# Designing a helical minibinder against a LigA subunit domain

The surface covered by this binder ran from the target's N-terminal helix, across a shallow stretch of methionine, leucine and tyrosine side chains, to a glycine-rich loop and the C-terminal helix. The target was an extradiol ring-cleavage dioxygenase LigAB LigA subunit domain-containing protein, and the binder was a 92-residue miniprotein.

Target sequence: MSKLLELMRNLGSDAALAAEYAQDPEAVIRRAGLTGEERRAMLDRDYGAVQRLSGLADGAFATNHIIKAYE

Starting binder: SYEEDLRRLRRAVRRQQRLLDEKIEAVERGASPEELERLADEIGETFREIIRLIRRHPEFLKDGVPRNILRATAIAFGYDPEEVLAPLRALQ

This is the structural model for those sequences.
């Protein structure tokens, strides 16, 4: 399992980590053991790159579910 | 009722955590596009249910657990988590 996928899992399930991430995302990201490309995407908030690197969804997810949640 | 919706929220959060695990495992084993799409649809529907429950009861966002799963889902699926969370915080 990639460290990026591990981080995604833990941000959803580990309350202490997620609280730390909300306060200091750089510290969490830098210690997650990500590849250079993954770390840059997370630090730059390039979530399109994060999605591509994780492989968890295609671009239709945002349109079909996230945007519609607020309609 | 408030208590019924709180139970629904807790079930939806646990289901989303399970679905994300299942999707991660499916990606790693090279699952078919059809399985991946089905899991994405289930994750999206659960995501919308959590948001709907929070919109109905804005105080549910005080609990970090639903907030955390919304952020993680948004990031993992290529969406800015602030675009998800800010409208919910505005209901407070």

All structures and binding outcomes here were predicted, and no affinity was measured. Each variant was built on the best design so far, called the reference, and compared with it. Mutations always refer to the binder.

## Helices 1 and 2 and the loop after helix 4

The first variant, D41E/E45Y/D80E, was strongly disfavored by the calculation and had no reliable bound pose. D80 had rested against the target's Y47, while D41 and E45 only grazed its H65. A longer acid at position 80 or a bulky ring at 45 may have fitted poorly, but the effects could not be separated.

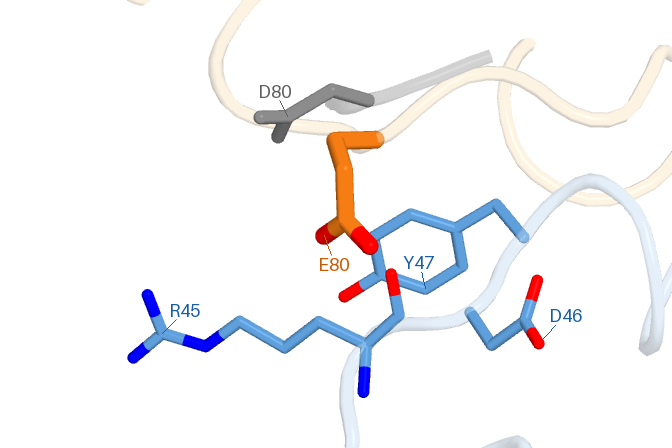
D80E laid onto the reference pose near target R45, D46 and Y47, with the old side chain gray, the new one orange and target residues blue. The close-ups each come from a single predicted structure, whose polar contacts are dashed; the text follows the consensus of the predictions, so the two can differ.

With I24A/N68A, predicted binding was greatly reduced, and again no pose was trustworthy. I24 had lain among target M1, L5, R9 and L56, and N68 in helix 4 had touched target A18. Alanine cannot fill the space of an isoleucine, making lost hydrophobic packing a plausible cause.

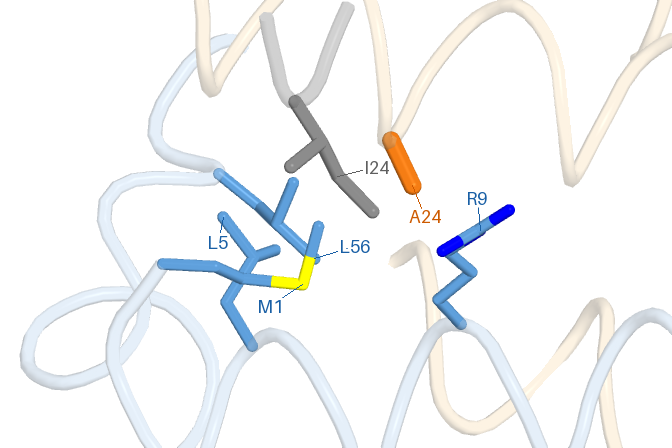
I24A with target M1, L5, R9 and L56.

Predicted affinity rose with L36K/E37R. Neither helix 2 position had made a steady contact before. Now K36 formed a salt bridge with target D58 and R37 lay against G59, although binder E28 lost its hydrogen bond to the target's M1 backbone. Positive charge probably suited this acidic point of the target loop, and the variant became the reference.

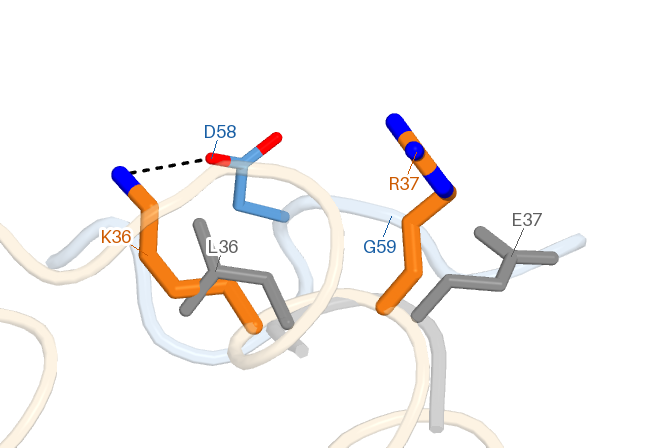
L36K and E37R beside target D58 and G59.

I24A/R55K was computed to be highly unfavorable. A24 kept target R9 but lost L5 and L56, and nearby Q17 gave up its hydrogen bond to the target's G12 backbone. K55 preserved the arginine's bond to the backbone of target A69 but not its packing on Y70. Both mutations thus removed contact surface.

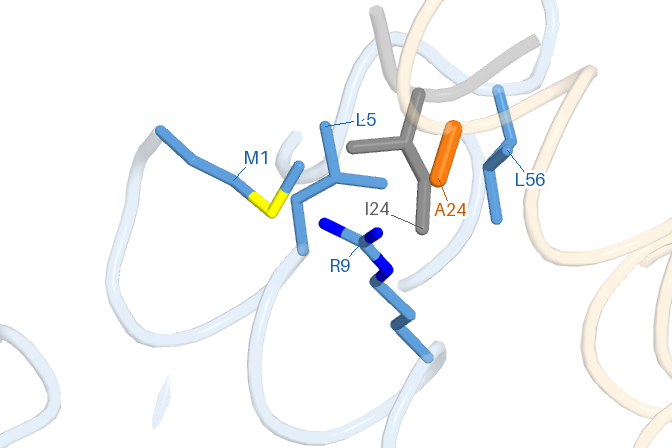
I24A facing target M1, L5, R9 and L56.

For E28L/D41E, predicted binding was reduced. Leucine covered target M1 and L5 just as glutamate had, and E41 merely brushed target H65. These contacts did not explain the decline.

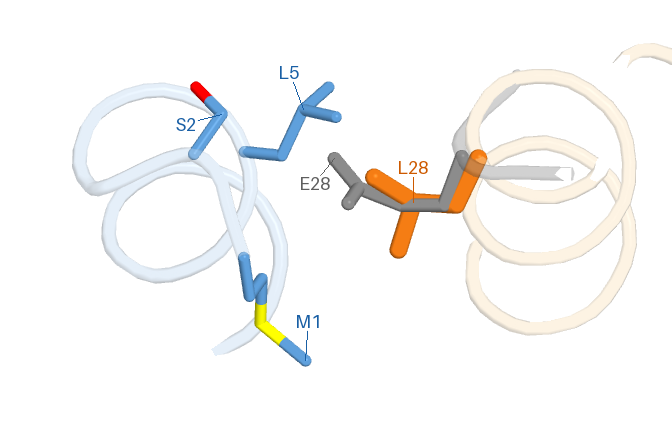
E28L next to target M1, S2 and L5.

## Helix 4 and the helix 1 hydrophobic patch

The calculation disfavored I75M/Y79M. I75 in helix 4 had touched target M8, Y21, M42 and Y47, whereas methionine retained only M8 and Y47. In the following loop, M79 kept target I66 but lost A62. Thinner packing in this model may have accounted for the result, and the L36K/E37R design remained the reference.

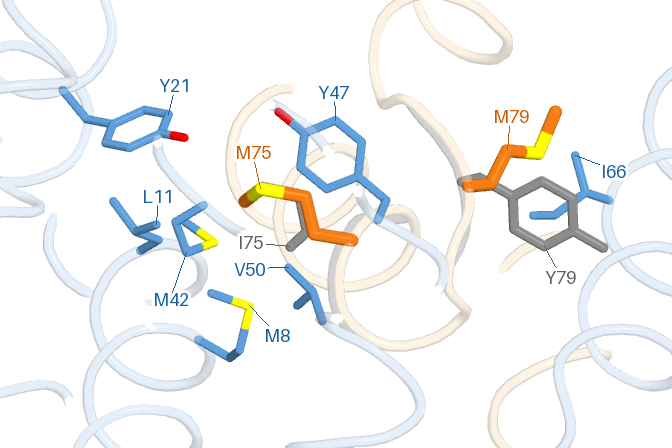
I75M and Y79M among target M8, Y21, M42, Y47 and I66.

Predicted affinity fell steeply with I24A/Y79M. A24 still reached target L5 and R9 but not L56, and M79 again touched only I66. Binder K23 also lost its packing on target L56, and Q17 its bond to G12. The drop exceeded that of I75M/Y79M, which cast further suspicion on I24A.

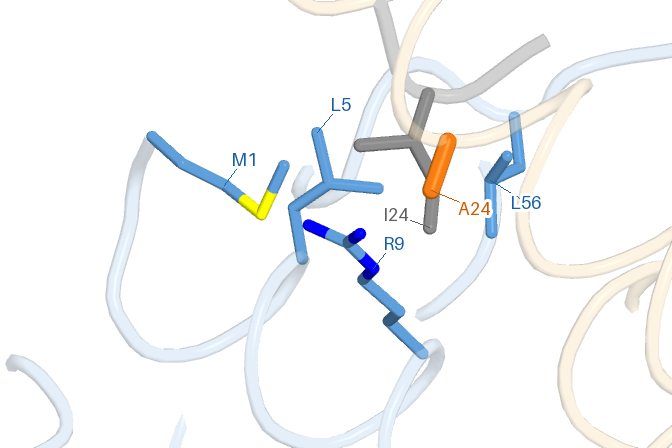
I24A and the surrounding target M1, L5, R9 and L56.

G64P/N68A/F77A, all in helix 4, was computed to be favorable. P64 gained contact with target A15, and position 68 shifted from A18 to A15. F77 had leaned on target A57, whereas A77 touched F61 and I66. The backbones of binder residues 76 and 77 now hydrogen-bonded to target Q51, and D80 paired with target R45.

Smaller side chains may have let the helix settle closer, offsetting lost contacts with target L56 and the lost bond from R55 to target A69. All three mutations entered the reference. N68A was evidently tolerable here, suggesting that I24A had been the problem in their earlier pairing.

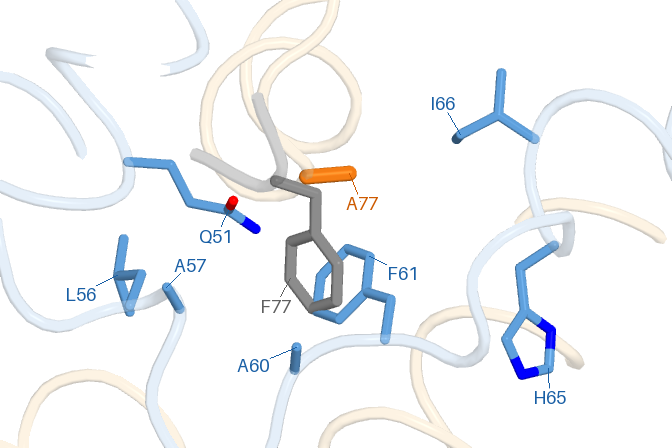
F77A near target Q51, A57, F61 and I66.

A76I/P81M/L85G was heavily disfavored by the calculation, which found no dependable pose. A76 had bonded through its backbone to target Q51, while in helix 5, P81 had packed on target Y47 and L85 had skimmed Y70. Isoleucine may have crowded the close approach at 76, though replacing proline or introducing flexible glycine could also have unsettled helix 5.

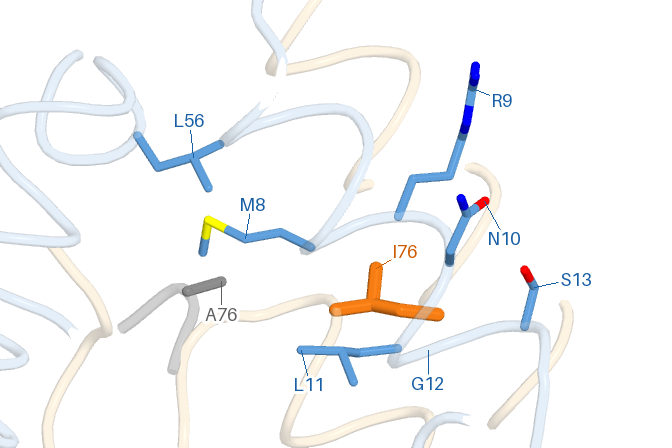
A76I laid onto the reference pose near target M8, L11, G12 and L56.

## Contacts with the two ends of the target

Predicted binding was improved by E28D/R48E. The shorter D28 kept target M1 and released L5. In helix 2, E48 retained the arginine's packing on target K68 and A69 and added a hydrogen bond to H65. Binder R55 also regained its hold on target A69 and Y70. An acid probably suited the neighborhood of a lysine and a histidine better than arginine had, and both mutations were carried forward.

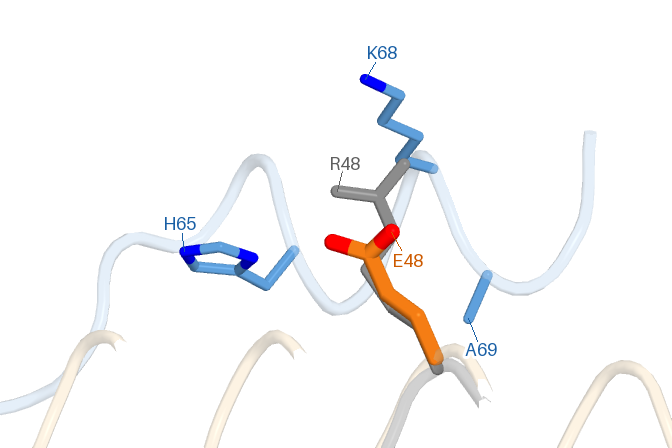
R48E beside target H65, K68 and A69.

A76S/L88I left predicted binding essentially unchanged. S76 only grazed target Q51 and L56, without the former backbone bond, and I88 packed on target Y70 as leucine had. Both conservative changes appeared to be tolerated, but neither was kept.

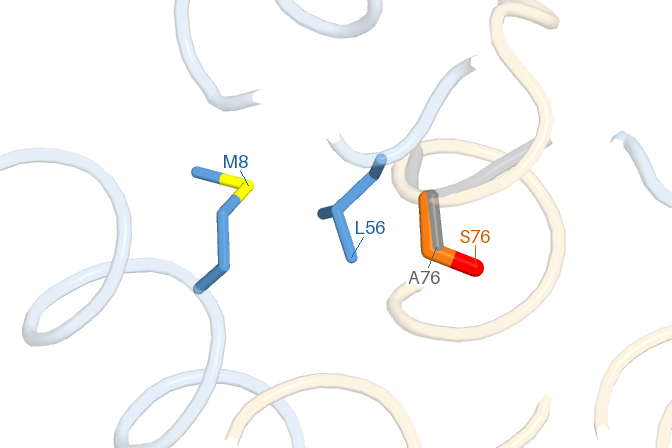
A76S near target M8 and L56.

D28E/I51V/A76S was likewise computed to be about neutral. E28 recovered target L5 and the bond to the M1 backbone, V51 preserved packing on target A69 and Y70, and this time S76 kept the bond to Q51. The extra contacts at 28 brought no net gain, so the reference stood.

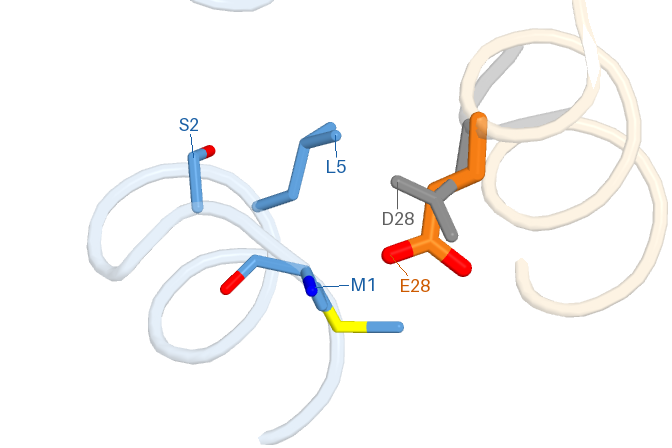
D28E alongside target M1, S2 and L5.

## The target-facing side of helix 1

With Q17N/D21S/V27I, predicted affinity fell sharply. N17 packed on target S13, which glutamine had only skimmed, and I27 covered target G55 and L56 as valine had. S21, however, could not replace the salt bridge between D21 and target R9. Losing that charge pair was the likeliest cause, though it was not tested alone.

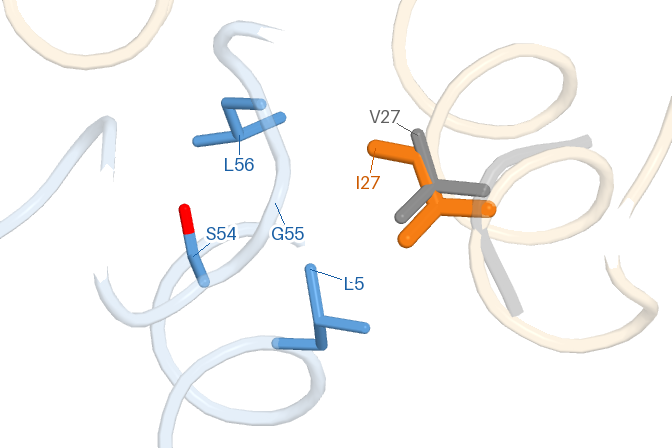
V27I against target L5, S54, G55 and L56.

The calculation strongly disfavored I24A/P87R and gave it no credible pose. In this reference, I24 had packed on target M1, L5, M8 and R9, and P87 on target Y70. The variant therefore altered nonpolar contacts at both ends of the target.

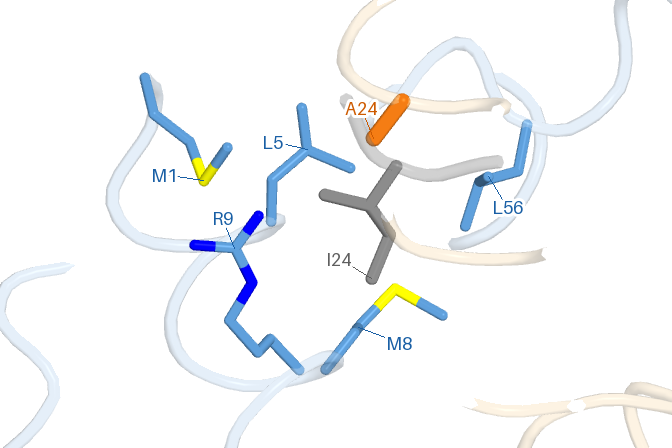
I24A laid onto the reference pose with target M1, L5, M8 and R9.

I24A/R55K, repeated on the newer reference, again greatly reduced predicted binding. A24 touched only target L5. R55 had hydrogen-bonded to the backbones of target A69, Y70 and E71, but lysine, lacking the broad guanidinium group, kept only the A69 bond and the packing on Y70. Either loss could have contributed.

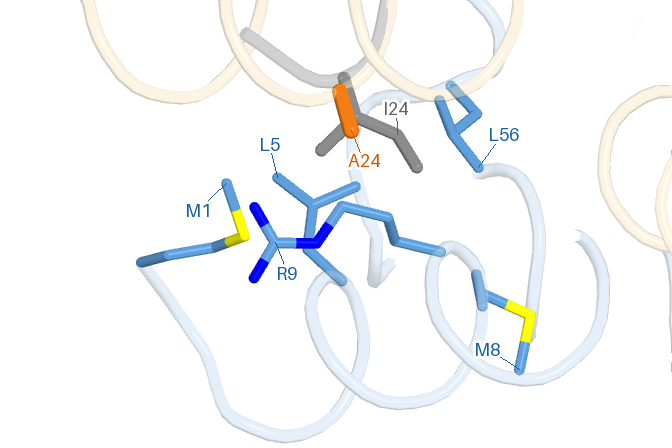
I24A amid target M1, L5, M8 and R9.

## Along helix 4

P64W/A68I was computed to be very unfavorable, and its pose could not be established. A68 had sat against target A15, with P64 barely reaching it. The larger tryptophan and isoleucine probably lacked room against this target helix.

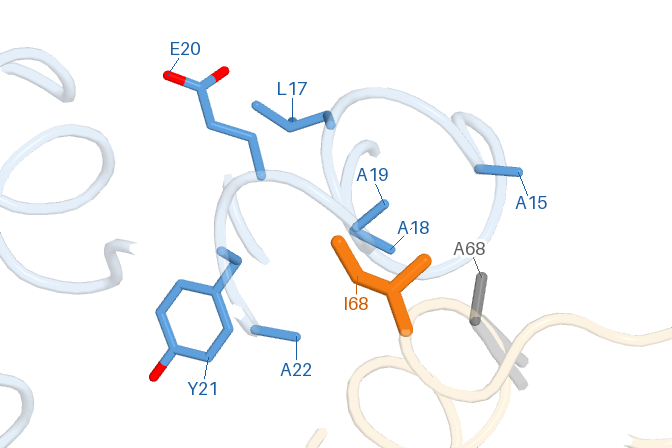
A68I laid onto the reference pose near target A15, A18 and Y21.

For R37L/I75M/Y79I, predicted binding was about the same. L37 brushed target F61 rather than G59. M75 traded target M8 for L11 and M42 while keeping Y47, and I79 kept I66 but lost the tyrosine's hydrogen bond and packing with T63. Binder D41 gained a bond to target H65, while A40 and I43 lost F61. Gains and losses may have balanced, so methionine at 75 was not always costly. The reference was retained.

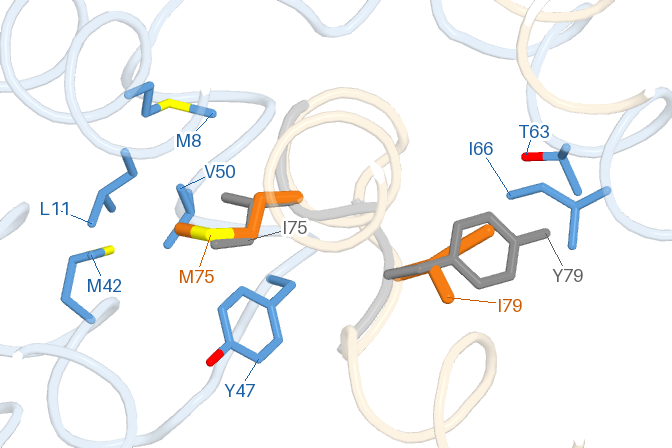
I75M and Y79I among target M8, L11, M42, Y47, T63 and I66.

## The interface as a whole

The best design carried E28D/L36K/E37R/R48E/G64P/N68A/F77A. Its predicted binding was greatly improved over the start, and its interface was modelled with confidence.

Final binder: SYEEDLRRLRRAVRRQQRLLDEKIEAVDRGASPEEKRRLADEIGETFEEIIRLIRRHPEFLKDPVPRAILRATAIAAGYDPEEVLAPLRALQ

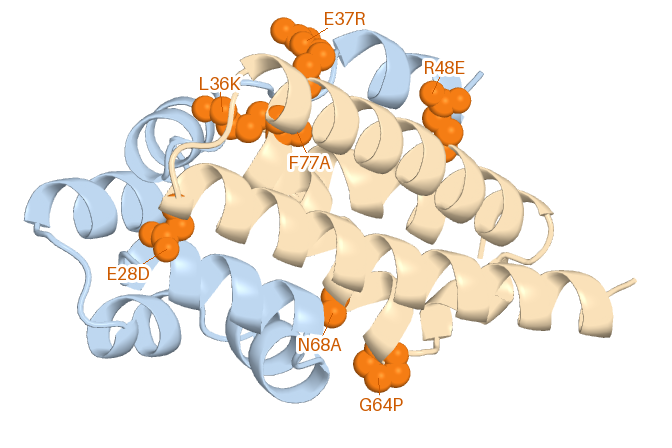
The final complex, with the target pale blue, the binder pale orange and side chains that differ from the start as orange spheres.

The predictions favored a substantial hydrophobic side chain at binder position 24, against target M1, L5, M8 and R9. Every variant containing I24A was strongly disfavored, although each had a second mutation. Around this patch they favored complementary charges: D21 facing target R9, K36 facing D58 and D80 facing R45. At the target's C-terminal end, they favored E48 beside H65 and K68, arginine at 55 to bond with the backbone, and nonpolar residues at 51, 87 and 88 against Y70.

Along helix 4, the predictions favored compact residues at 64, 68, 76 and 77, leaving room for target A15 and Q51, with hydrophobic packing from 75 on target Y47 and from 79 on I66. Conservative changes at 51, 76 and 88 made little computed difference. Because mutations came in groups, these preferences remained inferences, but the changes to avoid appeared to be truncating I24, removing the charge at 21 and adding bulk where helix 4 approached the target closely.